The target was the sulfur carrier protein ThiS from Veillonella.

Target sequence: MDLIVNGEPKQVSNEQLHLVLNELGYTGKHFVVELNGEILSKETYTTTKLTAADRLEIVSFVGGG

Starting minibinder sequence: MSAEMIDKVMEVFVDVTILLAKMKREGRLDVEKAVREVAKEYGLSEDITKVFIEVFKEYLERNGGRRRLATFKEAERLLFRKVEELLQ

Predicted starting complex, target first:
């Protein structure tokens, strides 16, 4: 499945958002996800299904850094 | 700042960002209300709560109402600097 992640094409093997986040290396708890222009609540990560060409913007926070 | 406080500050920052986005979609954007609601949930002091309000108001003012994820990193850096300054 081909996505646009932070402005770059990425190929992923999962379609569930929480699995895709893990596949892309977002395994902590301090990040914000925007899907197609909408910032998602954390509760929706396990129920959101991605489709090809979806746009994800993901920002990690590292604390003071 | 302790690891526990760092974690709490980051969780509050994320939750406020999400709540502000929801409020904006619903036509009821209110930075102070959003920050105070989340800060109450996490038990933040009034001093730290005021820092969050200041930072999020500045973030929205700087971006002219446009929300770009790159500016969240700037807001995070400013927030942590101000919180560390307050706690010292």
């Amino acid at each position: 499945m081909d996505l646009i992640v932070n402005g770059e094409p990425k190929q992923v093997s999962n379609e569930q958002l929480h699995l895709v986040l893990n596949e892309l290396g977002y395994t902590g708890k301090h990040f914000v996800v925007e899907l197609n222009g909408e910032i998602l609540s954390k509760e929706t990560y396990t129920t959101t299904k991605l489709t090809a060409a979806d746009r994800l913007e993901i920002v990690s926070f590292v604390g003071g850094g | 700042m302790s690891a526990e406080m760092i974690d709490k500050v980051m969780e509050v920052f994320v939750d406020v960002t999400i709540l502000l986005a929801k409020m904006k979609r619903e036509g009821r954007l209110d930075v102070e209300k959003a920050v105070r609601e989340v800060a109450k949930e996490y038990g933040l002091s009034e001093d730290i709560t005021k820092v969050f309000i200041e930072v999020f108001k500045e973030y929205l003012e700087r971006n002219g109402g446009r929300r770009r994820l790159a500016t969240f990193k700037e807001a995070e850096r400013l927030l942590f600097r101000k919180v560390e300054e307050l706690l010292q």

All structures and binding changes described here were predicted by computation, not observed in experiments.

## Trial 1: L69A

The starting design served as the first template, the best design so far against which a variant was judged. L69A shortened Leu69, in the binder's helix 4, which lay against target Glu57 and Val59. Our calculations indicated that the substitution was neutral toward complex formation, and it was not kept. Ala69 retained Val59 and formed a backbone hydrogen bond to target Glu34, perhaps offsetting the lost Glu57 contact.

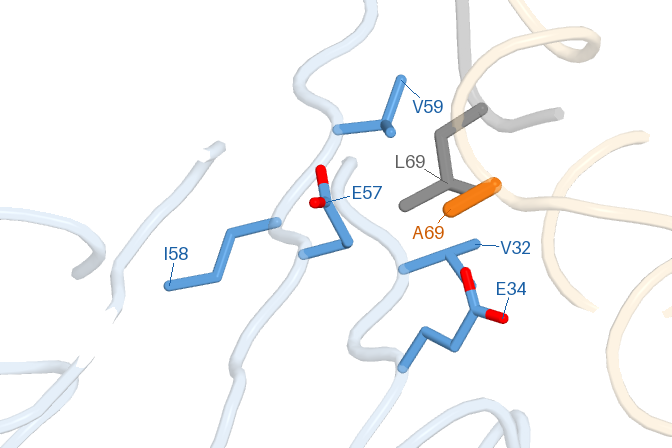
L69A near target Val32, Glu34, Glu57 and Val59, with the old side chain gray, the new one orange and target residues blue. Here and below, any dashes link polar atoms that lie close in one sampled model; the text follows the consensus of the predictions, so the two can differ.

## Trial 2: R25E and F72Y

R25E reversed the charge of Arg25, in the binder's helix 1 beside target Glu38, while F72Y added a hydroxyl to a helix 4 ring touching target Ile39, Val59 and Phe61. With both introduced, the modelled complex was about as tight as before, so the template stayed. Glu25 put a like charge near Glu38, and Tyr72 touched only Phe61. These seemingly unfavorable changes did not explain the tie.

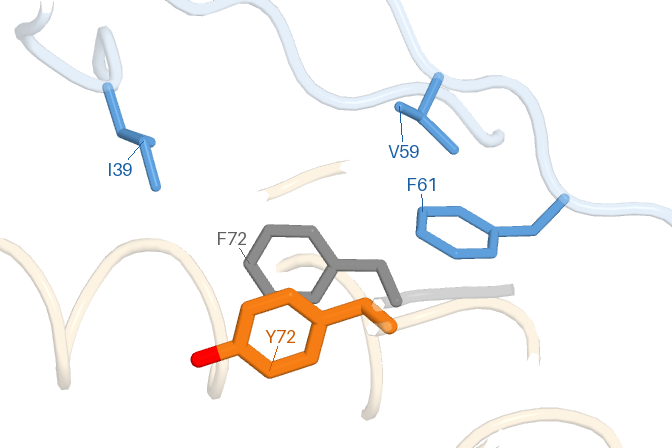
F72Y beside target Ile39, Val59 and Phe61.

## Trial 3: M10R

M10R put a charge in helix 1 where Met10 nestled among target His30, Phe61 and Gly63. Judged against the template, the variant's predicted hold was looser, and it was set aside. It could not be placed reliably on the target, but burying a charge in a largely nonpolar contact was plausibly costly.

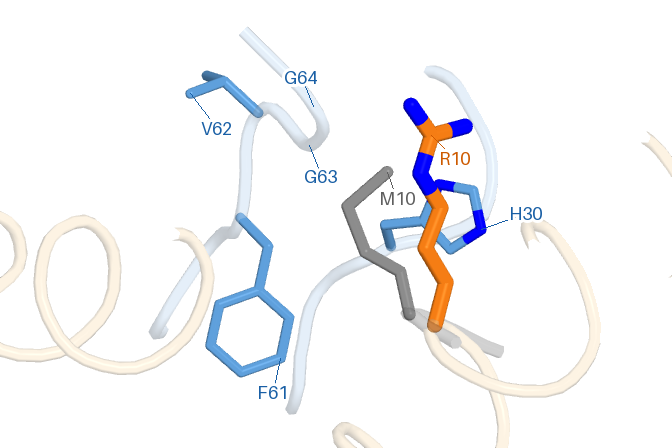
M10R with target His30, Phe61 and Gly63.

## Trial 4: D7H

D7H replaced Asp7 of helix 1, which formed a salt bridge with target Lys29 and both touched and hydrogen-bonded to target His30. The computed effect on binding was neutral, leaving the template unchanged. His7 still rested against His30 without either polar bond, and binder Leu69 gained contact with target Val32. Those bonds therefore seemed dispensable.

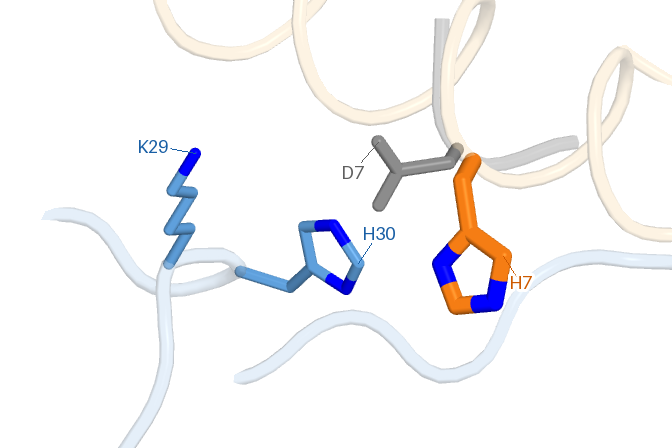
D7H beside target Lys29 and His30.

## Trial 5: D7H and V14L

D7H, at the Lys29 and His30 site on the target, was paired with V14L, which enlarged a helix 1 valine touching target His30, Val32 and Phe61. The pair was predicted to weaken binding and was dropped. No dependable bound arrangement emerged. Since D7H alone had been tolerated, crowding by Leu14 was a likely cause, although V14L was never tried separately.

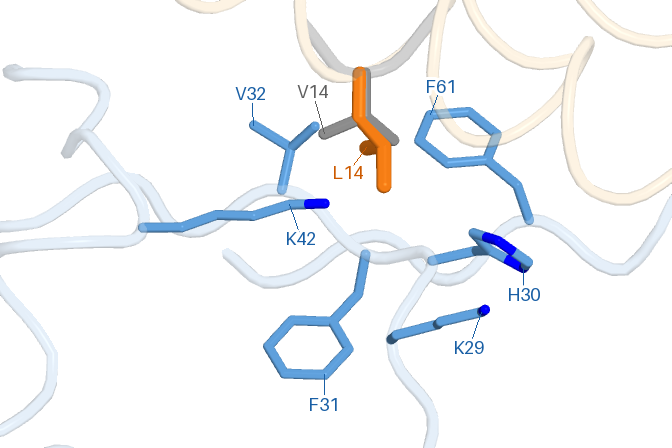
V14L, with the variant laid onto the earlier design's pose, near target His30, Val32 and Phe61.

## Trial 6: E11D and R67I

E11D shortened Glu11, the helix 1 partner in a salt bridge with target Lys29, and R67I replaced a binder loop arginine that had no lasting target contact. Predicted binding surpassed that of the template, and both substitutions were carried forward.

Asp11 kept the bridge and gained a hydrogen bond to target His30, while binder Asp7 lost its own. Ile67 grazed target Ile39, and binder Leu69 added contacts with target Val32 and Ile39. Either a better placed acid or broader nonpolar packing could have helped, and the trial did not separate them.

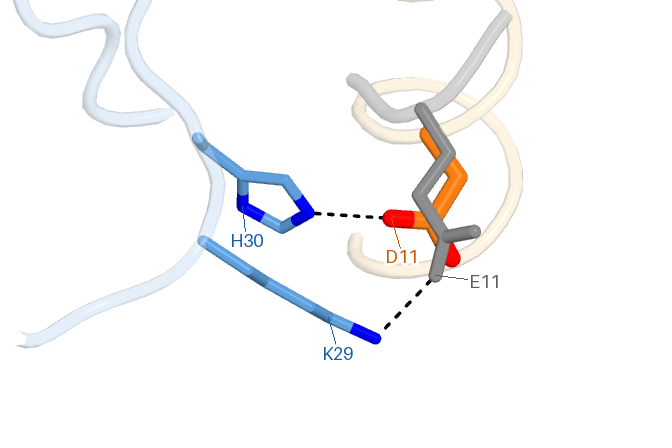
E11D beside target Lys29 and His30.

## Trial 7: R25H and E76I

R25H replaced Arg25, which in this template formed a salt bridge with target Glu38 and a hydrogen bond to the backbone of target Ile39. E76I replaced Glu76 of helix 4, which touched target Phe61 and hydrogen-bonded to the target backbone at Val62 and Gly63. Our calculations indicated that the pair disfavored complex formation, so neither was kept.

His25 made no stable contact, Ile76 retained only Phe61, and binder Phe80 lost target Gly63 and Gly64. Losses at both sites probably outweighed the contacts gained by binder Asp7 and Val14.

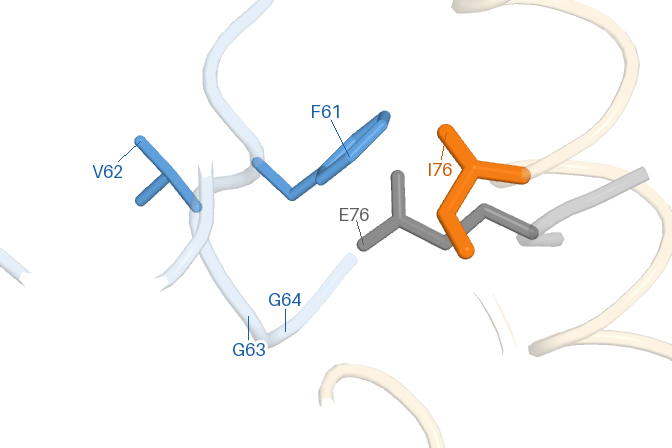
E76I with target Phe61, Val62, Gly63 and Gly64.

## Trial 8: I18D

I18D placed an acid in helix 1 where Ile18 leaned on target Ser41 and Lys42. With it, the modelled complex was weaker, and Ile18 stayed. Asp18 kept both neighbors and hydrogen-bonded to the Lys42 backbone, while binder Lys22 paired with target Glu43. However, binder Asp7 lost its salt bridge, and Met10 and Arg25 each lost packing, suggesting that the local gains came at the expense of the helix's overall fit.

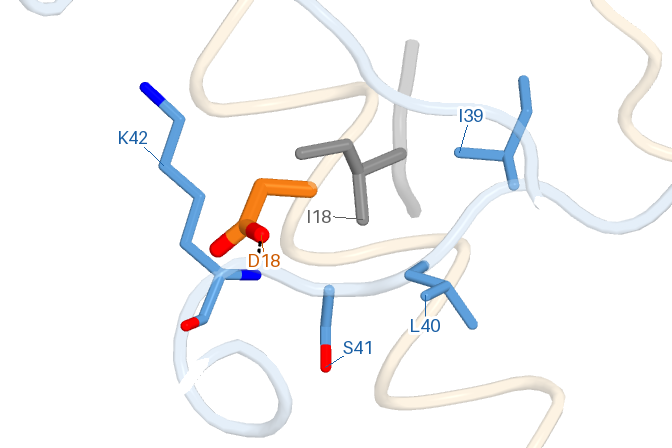
I18D near target Ile39, Leu40, Ser41 and Lys42.

## Trial 9: M10L

M10L exchanged the flexible methionine lying against target His30, Phe61 and Gly63 for a branched side chain. The variant's computed hold on the target was firmer, and it became the template. Leu10 kept those contacts and reached target Val62, while binder Lys73 gained a hydrogen bond to the backbone of target Ser60. Unlike arginine, leucine preserved the site's nonpolar character, and it probably fitted more snugly than methionine.

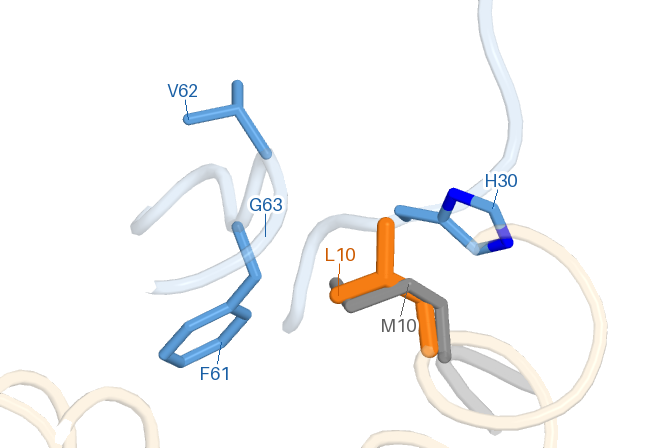
M10L among target His30, Phe61, Val62 and Gly63.

## Trial 10: D11L

D11L removed the acid that bonded to target Lys29 and His30. The predicted effect on binding was neutral, and Asp11 was retained. Leu11 lay against both residues, while binder Asp7 also lost its bridge to Lys29. Nonpolar contact apparently could stand in for charge pairing here.

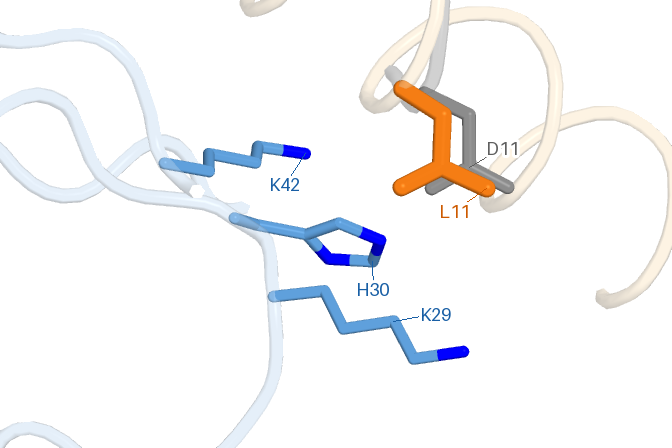
D11L near target Lys29, His30 and Lys42.

## Trial 11: R25H and E76G

R25H again removed the arginine bonded to target Glu38 and Ile39, while E76G deleted the side chain that met target Phe61, Val62 and Gly63. Together they were expected to weaken binding, and the template stood. Neither new residue engaged the target steadily, and binder Leu10, Lys73 and Phe80 also lost contacts. Glycine may additionally have made helix 4 less stable.

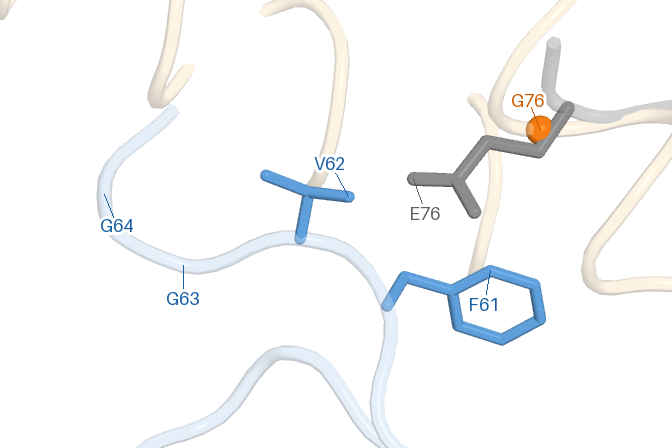
E76G with target Phe61, Val62, Gly63 and Gly64.

## Trial 12: F72L

F72L trimmed binder Phe72, which by now touched only target Phe61. Predicted binding far surpassed that of the template, and the substitution was carried forward. Leu72 also touched only Phe61, while binder Val14 lost target Val32 and binder Lys73 lost its bond to target Ser60. The contacts did not explain so large a gain, though a smaller side chain might have relieved crowding that phenylalanine and tyrosine could not.

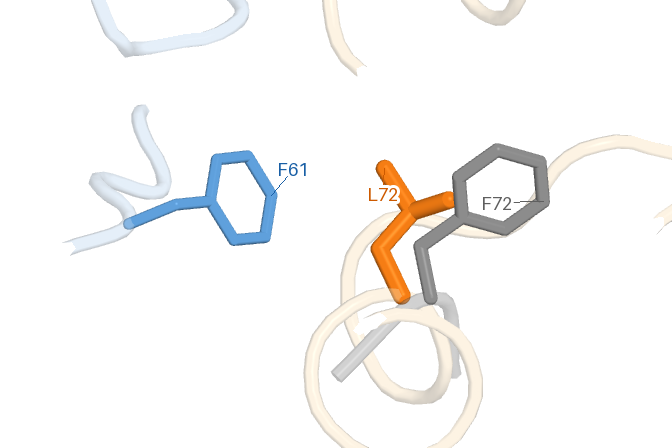
F72L beside target Phe61.

## Trial 13: R25L and E76D

R25L put leucine where arginine bonded to target Glu38 and Ile39, and E76D shortened the acid that reached the target backbone at Val62 and Gly63. Our calculations indicated that this combination disfavored complex formation, and it was discarded. Leu25 only brushed Glu38, and Asp76 touched target Phe61 without the backbone bonds, presumably for lack of reach. Either loss could have contributed.

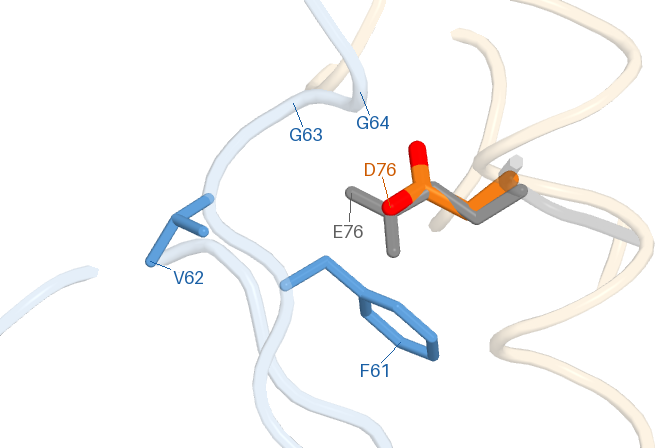
E76D with target Phe61, Val62, Gly63 and Gly64.

## Trial 14: D11S

D11S swapped the acid bonded to target Lys29 and His30 for a small, uncharged polar residue. The modelled complex was essentially no different in strength, so the template stayed. Ser11 gave up the salt bridge but kept the hydrogen bond to His30, and binder Asp7 regained its own, which may have compensated.

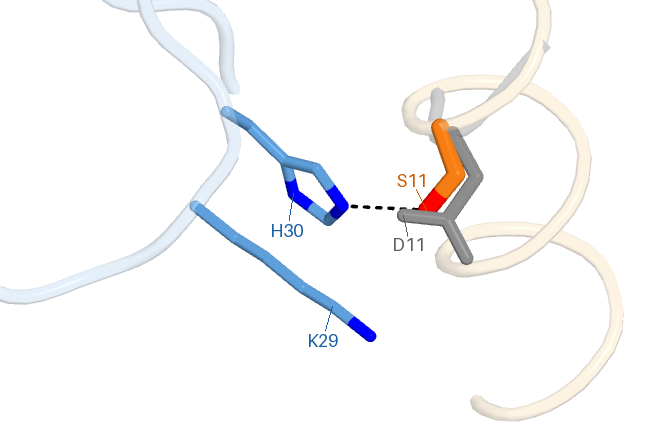
D11S beside target Lys29 and His30.

## Trial 15: A21I

A21I enlarged Ala21 of helix 1, whose methyl group met target Ile39. Judged against the template, the variant's predicted hold was far looser, and it was rejected. Ile21 still touched Ile39, but binder Arg25 lost its hydrogen bond to that residue and binder Ile67 lost contact with it. The extra bulk likely wedged apart surfaces that alanine had let approach closely.

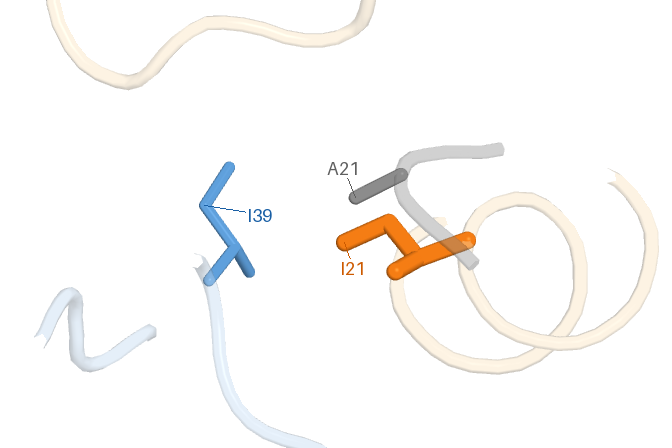
A21I beside target Ile39.

## Trial 16: E76L

E76L replaced the glutamate contacting target Phe61, Val62 and Gly63, this time with binder Arg25 intact. The computed effect on binding was neutral, and Glu76 remained. Leu76 kept only Phe61, while binder Ile6 reached Gly63 and binder Phe80 lost target Gly64. The backbone hydrogen bonds thus appeared replaceable. This cast suspicion on the loss of Arg25 in trials 7, 11 and 13, although those variants carried different residues at position 76.

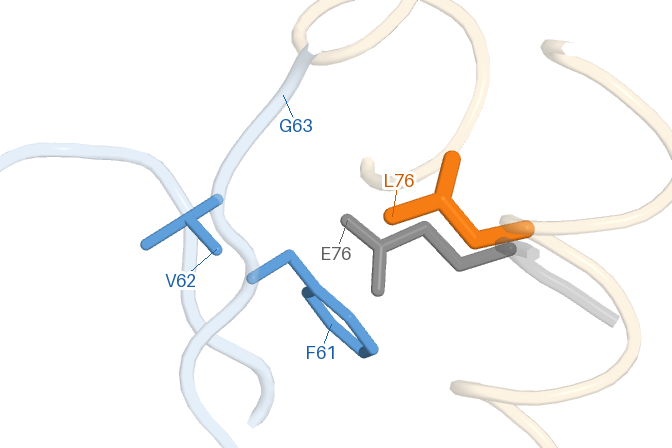
E76L with target Phe61, Val62 and Gly63.

## Trial 17: F80M

F80M replaced the helix 4 ring lying over target Gly63 and Gly64. Predicted binding resembled that of the template, which was retained. Met80 only skimmed the glycines, binder Leu10 lost target Phe61 and Val62, and binder Glu76 lost its bond to Gly63. Why these losses cost so little was unclear.

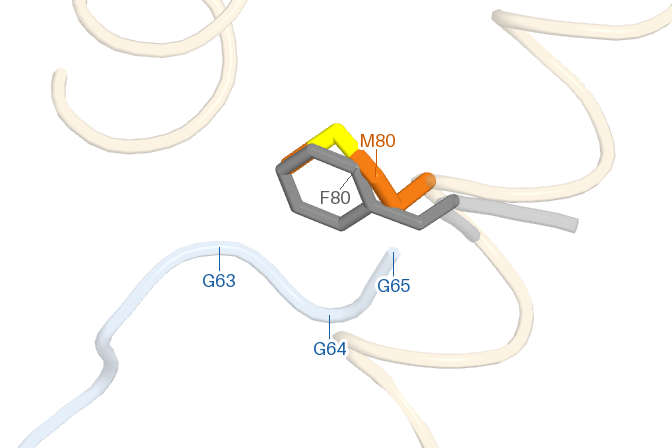
F80M near target Gly63, Gly64 and Gly65.

## What the predictions favored

The best design was the trial 12 variant, carrying M10L, E11D, R67I and F72L. Its predicted binding was far better than the starting design's, and its interface was modelled with confidence.

Final sequence: MSAEMIDKVLDVFVDVTILLAKMKREGRLDVEKAVREVAKEYGLSEDITKVFIEVFKEYLERNGGRIRLATLKEAERLLFRKVEELLQ

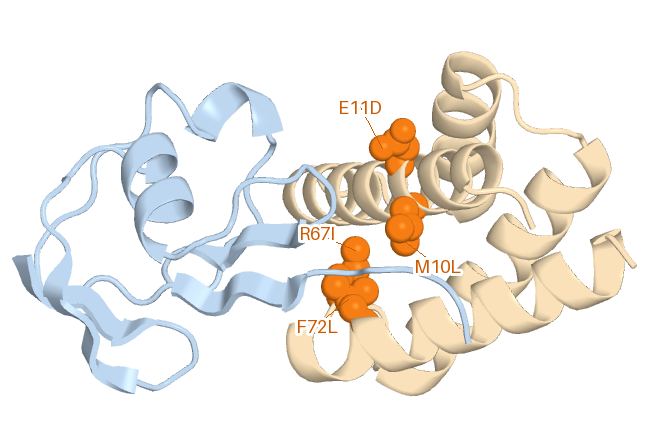
The final complex, with the target pale blue, the binder pale orange and side chains that differ from the start as orange spheres.

The predictions favored a nonpolar surface from binder helices 1 and 4 around target Phe61, formed by Leu10, Phe13, Val14 and Leu72, with leucine the best residue tried at positions 10 and 72. Near target Ile39, they favored a small Ala21 alongside Ile67 and Leu69, and probably an Arg25 able to reach both target Glu38 and the Ile39 backbone. Binder position 18 did better with isoleucine than with an acid. Asp11 and Ile67 were favored as a pair, though position 11 also tolerated leucine or serine, and positions 7, 69, 76 and 80 each accepted a replacement.

The predictions argued against charge at binder positions 10 and 18, added bulk at 21 and possibly 14, and giving up the polar bonds of Arg25 and Glu76 together. Overall, they favored side chains sized to fit this target over simply adding contacts.